The starting design was a nanobody that sat with CDR1 and CDR3 against the strands and N-terminal loop of its target, a GRAM domain-containing protein from Nitrososphaerota.

Target sequence: MSEAEPRPGERLIIQEDCAEDKLKNGILTLTNQRLIFEKTEGRMTTLSKKTEEVLLDIPLEKISASKSEGFIIAKVVVELSDRSYKFGVLNTGHWAKEIMTQVNKSKPT

Starting nanobody: QLQLVESGGGLVQAGGSMRLSCAASRNIFFGNMGWHRQAPGKQRELVAKIENGGTYYADSVKGRFTISRDNTKNTVYLQMNSLKVEDTAVYYCAAYRTTTTPDYWGQGTQVTVSS

Structure prediction before any mutation:
Amino acid sequence: MSEAEPRPGERLIIQEDCAEDKLKNGILTLTNQRLIFEKTEGRMTTLSKKTEEVLLDIPLEKISASKSEGFIIAKVVVELSDRSYKFGVLNTGHWAKEIMTQVNKSKPT
Amino acid sequence: QLQLVESGGGLVQAGGSMRLSCAASRNIFFGNMGWHRQAPGKQRELVAKIENGGTYYADSVKGRFTISRDNTKNTVYLQMNSLKVEDTAVYYCAAYRTTTTPDYWGQGTQVTVSS
Repeated sequence: MSEAEPRPGERLIIQEDCAEDKLKNGILTLTNQRLIFEKTEGRMTTLSKKTEEVLLDIPLEKISASKSEGFIIAKVVVELSDRSYKFGVLNTGHWAKEIMTQVNKSKPT
Repeated sequence: QLQLVESGGGLVQAGGSMRLSCAASRNIFFGNMGWHRQAPGKQRELVAKIENGGTYYADSVKGRFTISRDNTKNTVYLQMNSLKVEDTAVYYCAAYRTTTTPDYWGQGTQVTVSS
């Protein structure tokens, strides 16, 4: 699938151009249900970038923590139980805060 | 093939109101959606945009135009009030999957404001 489609009740929170060291350039999307990374490629003959593939589709319940990390080049770190991802975005603190806000809202209490 | 389709344009008297609509043909996430316009002999300019956490309006339309969106229909609206002859232009819907450039454009709808 080249793009993620909204699910029932799913709402966009933040979407931004993103770089990740292994996944390269893509679009990072936070919703009220998941964190999605869609890999992008430039299209030389059109007015827009084309998404090539959904590379990450992480349900919020699998996210244990998120924080801003780095001194010169800050990244938002998203921790799962068995690994982590580091995404290059403009405002890493805002991303970390919003990720954990959505994670906490998704938990039953 | 994703397409943006505008509707609602036409002829209106100065001081009047008009509402433009734009719908995407596919249900995908857009981080931003907005409206641009191009008057005869002028460059295309950003009019209004809904983005992460807020809205943006060009100074020439602030207080008169209101942008809104319906994410359940992947539709963006432009409510234009107190229209002026200077608002006459082709209005283009744009969708942004990124914050740097529009990824998709509509074909445009003519808005003509008569005095």

In CDR1, Arg26 formed a salt bridge with target Glu3, Asn27 and Ile28 leaned on the same loop, and Phe29 lay in a patch including target Pro6, Leu12 and Thr31. In CDR3, Arg97 paired with target Glu38, while Thr98 rested on target Asp17 and Ile27. Numbering is sequential, not Kabat or IMGT. All structures and binding effects here were computed, not measured at the bench.

With R97H and D103T in place, the binder was predicted to fall far short of the starting design. Arg97 had covered target Ile27 as well as pairing with Glu38, whereas Asp103 only grazed target Lys49. The variant had no reliable pose. The lost salt bridge was the likelier cause, but this trial did not separate the substitutions.

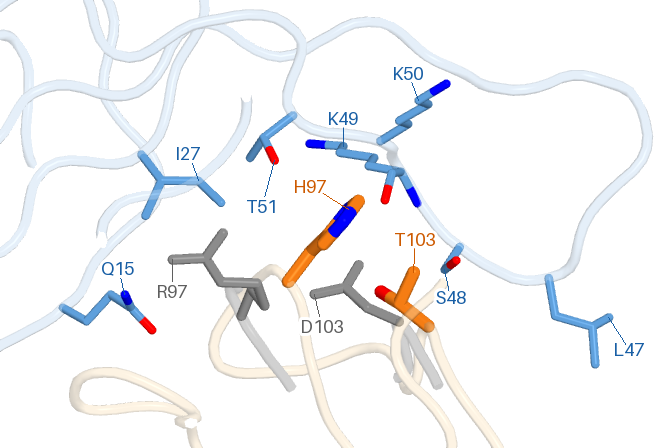
R97H and D103T on the earlier pose near target Ile27 and Lys49, with old side chains gray, new ones orange and target residues blue. Throughout, dashed lines are the polar contacts of just the one model drawn; the text counts only contacts that most of the models share.

Binding-wise, the I28H plus R97F variant was modelled as severely impaired. Ile28 had rested against target Glu3, and phenylalanine at 97 offered no charge for target Glu38. No convincing complex emerged, and either change could have contributed.

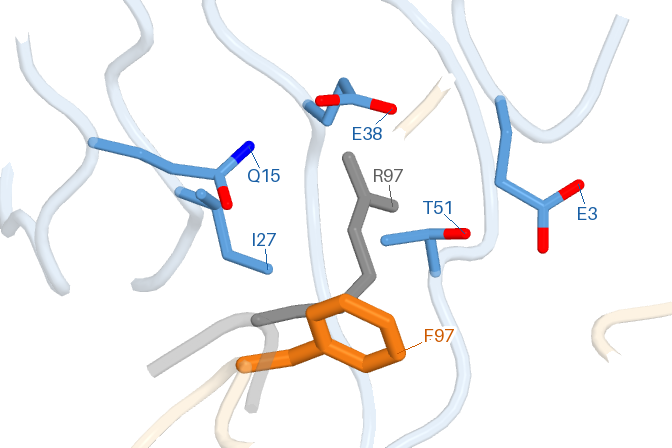
R97F overlaid on the earlier pose, with target Ile27 and Glu38.

The F30Y mutant had diminished predicted binding. Phe30, in CDR1, had only brushed target Leu12 and Gln15, yet adding a hydroxyl left the pose uncertain. Such light contacts did not explain the drop.

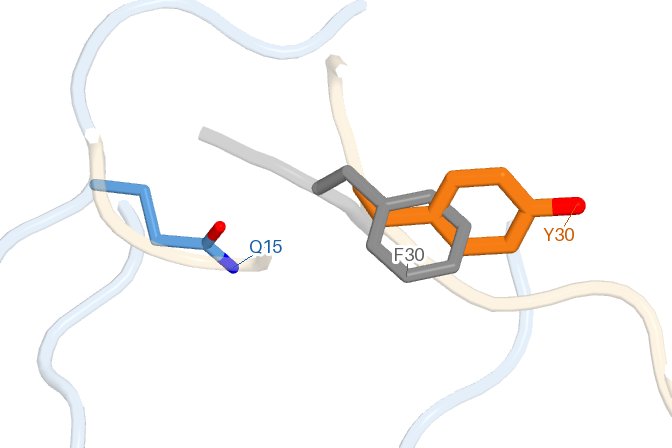
F30Y beside target Gln15.

For F30N, the computed consequence was a loss in complex formation. The small amide also gave no dependable pose. Since both replacements were more polar than phenylalanine, a hydrophobic ring here may have helped shape CDR1.

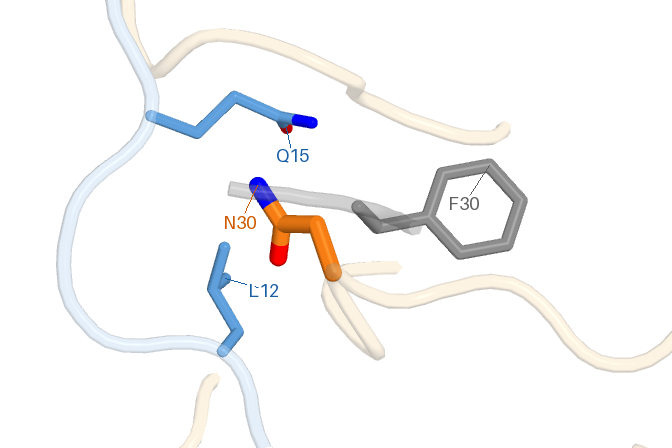
F30N with target Leu12 and Gln15.

Carrying N32Y and T99K, the binder outperformed the incumbent, still the starting design, in the prediction, and both substitutions were kept. Neither position 32 in CDR1 nor 99 in CDR3 touched the target consistently, before or after. However, binder Thr98 gained packing against target Glu16 and a hydrogen bond to Asp17, suggesting that one or both changes adjusted the loop.

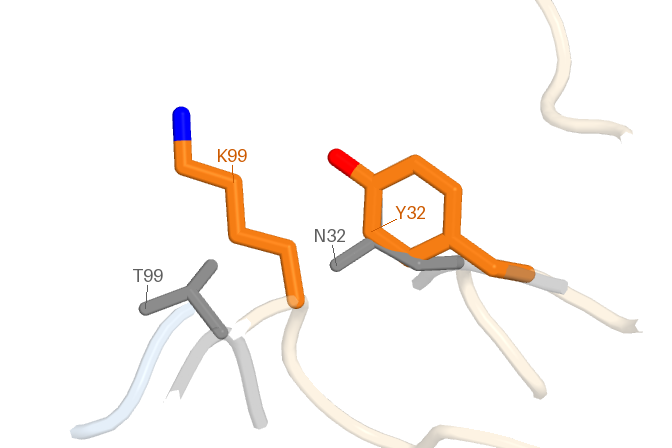
N32Y and T99K, with no target residue near enough to draw.

In modelled binding, the T101R variant was greatly improved, and it became the incumbent. Thr101 had made no lasting contact, but arginine reached from CDR3 to lie against target Thr40 and Lys50 and form a salt bridge with Glu52. That apparently outweighed the like charge of Lys50. The pose shifted too: Phe29 replaced binder Gly31 in making a backbone hydrogen bond to target Gln15, and framework Asn71 met target Pro6 and hydrogen-bonded to the Glu10 backbone.

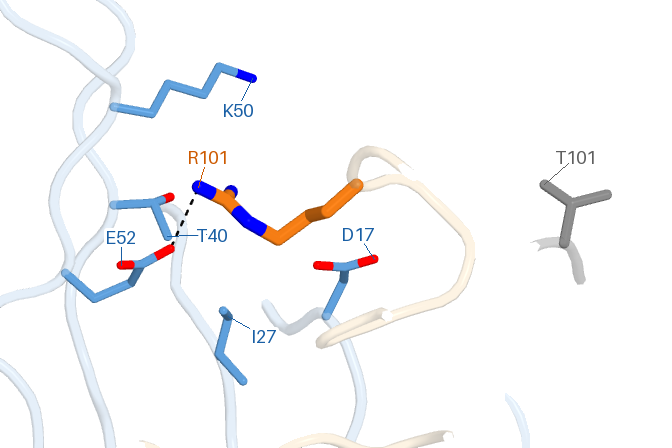
T101R with target Thr40, Lys50 and Glu52, the old binder overlaid on the new pose.

The double mutant R97S and R101P showed sharply diminished predicted binding. In the incumbent, both arginines paired with target Glu52, and Arg97 also held Glu38. Without them the binder could not be placed reliably. Lost charge pairing was a plausible cause, though proline may also have distorted CDR3.

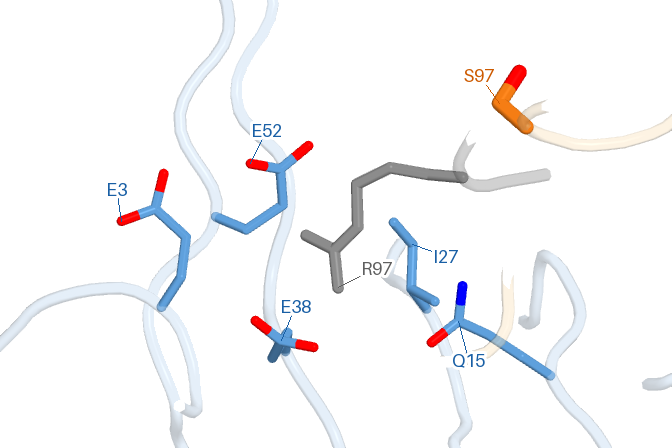
R97S on the earlier pose, near target Ile27, Glu38 and Glu52.

T98Y brought a large loss in computed complex formation. Thr98 had fitted against target Glu16, Asp17 and Ile27, hydrogen-bonding to Asp17. Tyrosine kept only packing on Asp17, probably because its hydroxyl sat too far out on a bulky ring. The binder also lost its Asn71 contacts and the Arg97 backbone bond to target Gln15.

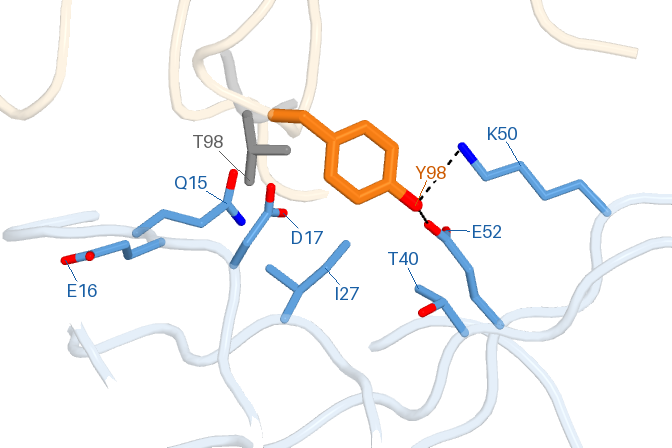
T98Y among target Glu16, Asp17 and Ile27.

With T100Y, the binder was predicted to underperform the incumbent by a wide margin. Thr100 had given CDR3 another hydrogen bond to target Asp17, whereas tyrosine merely skimmed Asp17 and Leu90. The pose moved, again costing the Asn71 contacts and the Arg97 backbone bond. A short hydroxyl side chain seemed to suit this carboxylate better.

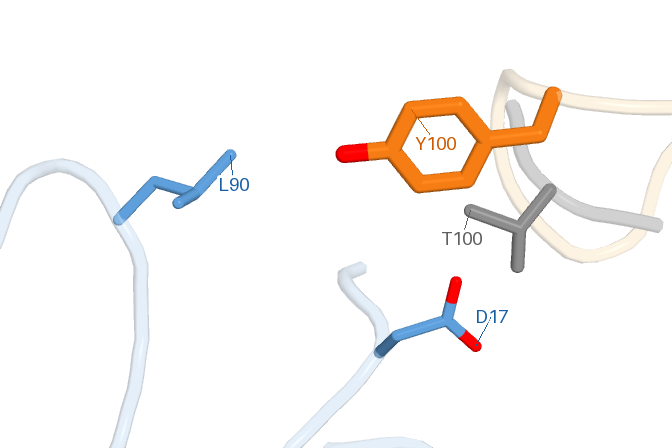
T100Y with target Asp17 and Leu90.

Binding-wise, the N27Y variant was predicted to be heavily impaired. In the incumbent, Asn27 lay only lightly against target Ala4, Glu5 and Pro6. Tyrosine packed onto Pro6, but binder Asn71 lost that proline, and Phe29 lost its contact with target Glu5 and its bond to Gln15. The new ring may have gained its contact by displacing more useful ones.

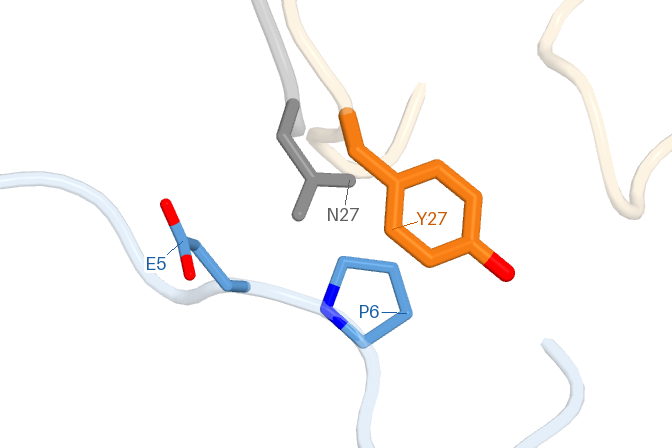
N27Y next to target Glu5 and Pro6.

In the R97H and T100H mutant, expected binding was greatly diminished. The substitutions removed both the arginine bridging target Glu38 and Glu52 and a threonine bonded to target Asp17. No trustworthy pose remained. Histidine, being mostly neutral, was probably a weak partner for these acids, though the blame could not be divided.

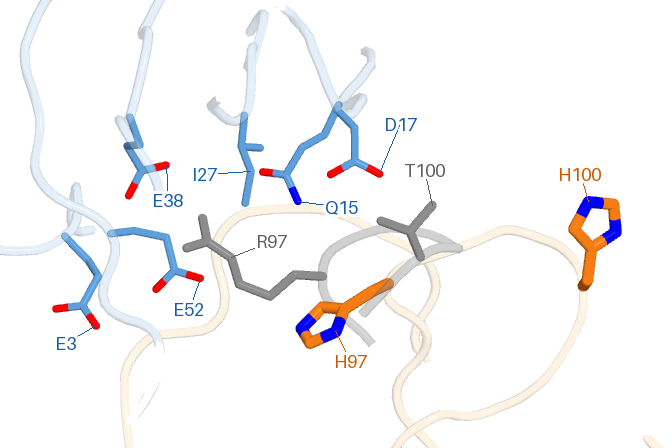
R97H and T100H on the earlier pose, with target Asp17, Glu38 and Glu52.

The modelled consequence of T98I was a large loss of binding. Isoleucine kept threonine's branching but lacked its hydroxyl, and it left target Glu16, Asp17 and Ile27 for a glancing contact with Lys49. Both Phe29 and Arg97 lost their backbone bonds to target Gln15. Together with T98Y, this suggested that the position needed both small size and a hydrogen-bond donor.

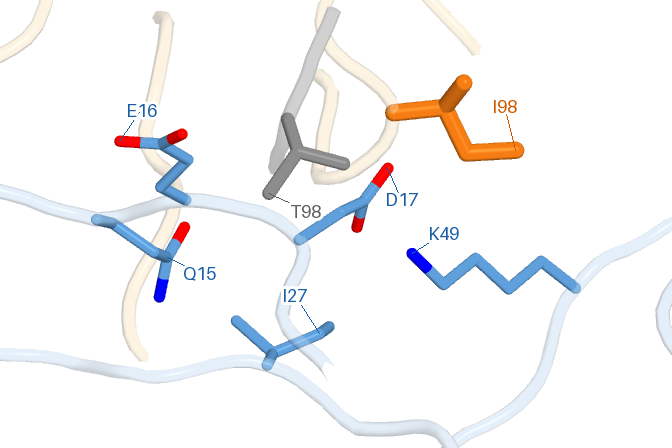
T98I with target Glu16, Asp17, Ile27 and Lys49.

Once F29M and R97T were introduced, the binder trailed far behind the incumbent in predicted binding. Phe29 had spanned the target's N-terminal loop and adjoining strands, while Arg97 had held target Glu38 and Glu52. The variant found no clear pose, and losing either the ring or the charge might have been enough.

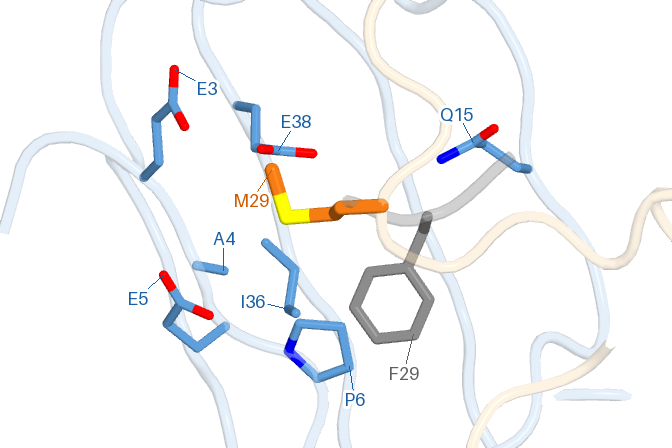
F29M near target Ala4, Glu5, Pro6 and Gln15.

As for computed binding, the R97Y variant was severely impaired. Tyrosine could in principle cover target Ile27, but it could not replace the salt bridges to Glu38 and Glu52, and the complex was poorly defined. This trial isolated position 97 and pointed to a need for its charge.

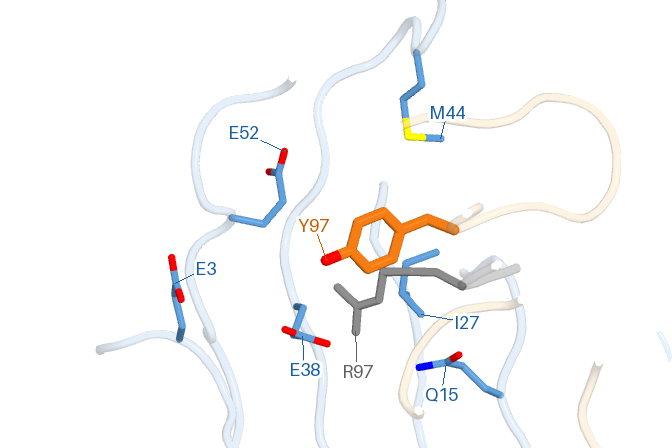
R97Y with target Ile27, Glu38 and Glu52.

The single mutant R97H had much diminished predicted binding. With a shorter, largely uncharged side chain facing target Glu38 and Glu52, it too lacked a reliable pose. R97H was therefore damaging without its earlier companions, although that did not show them to be harmless.

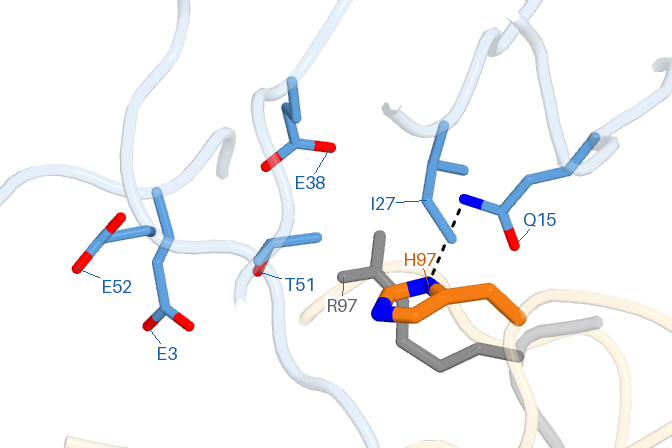
R97H with target Gln15, Ile27, Glu38 and Glu52.

For F29N, the predicted effect on complex formation was a large loss. Phe29 had contacted target Ala4, Glu5, Pro6, Glu10, Leu12, Thr29 and Thr31. A small polar amide presumably could not cover that much surface, and the variant had no dependable placement.

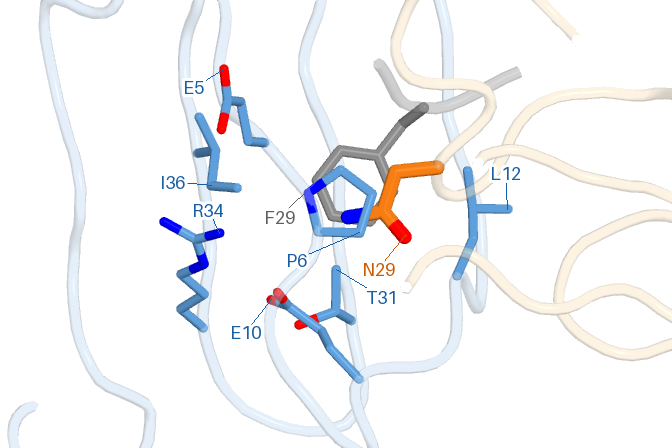
F29N on the earlier pose, among target Pro6, Glu10, Leu12 and Thr31.

The best design overall carried N32Y, T99K and T101R. It was predicted to bind far better than the start, with moderate confidence in its interface.

Final nanobody: QLQLVESGGGLVQAGGSMRLSCAASRNIFFGYMGWHRQAPGKQRELVAKIENGGTYYADSVKGRFTISRDNTKNTVYLQMNSLKVEDTAVYYCAAYRTKTRPDYWGQGTQVTVSS

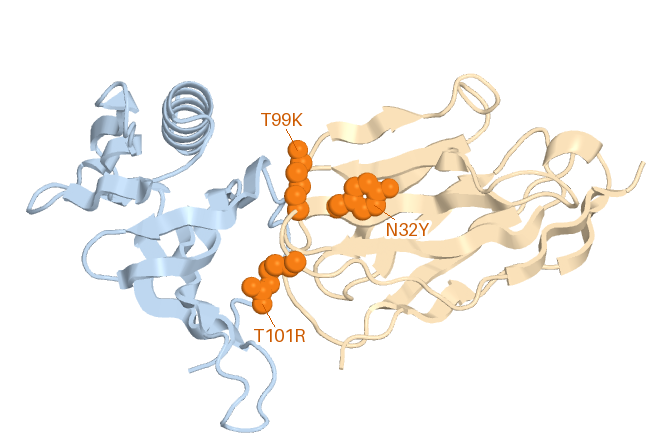
The whole final complex, with the target pale blue, the binder pale orange and the side chains changed by N32Y, T99K and T101R as orange spheres.

Against this target, the predictions favored long, positive side chains at binder positions 97 and 101, with Arg97 pairing with target Glu38 and both arginines with Glu52. They favored small hydroxyl-bearing residues at 98 and 100 for target Asp17, and a large hydrophobic ring at 29 for the patch around target Pro6 and Leu12. Supporting contacts came from Arg26 at target Glu3, CDR2 Asn52 at target Leu12, Ile14 and Gln15, and framework Asn71 and Thr72 on the target's N-terminal loop. Tyr32 and Lys99 helped as a pair, apparently indirectly.

The predictions disfavored neutral replacements for Arg97, more polar residues at 29 or 30, and bulkier ones at 27, 98 or 100. Each bulkier variant that still gave a pose restored the old Gly31 bond to target Gln15 while losing the one from Phe29, Arg97 or both, so the favored arrangement kept both of those backbone bonds intact.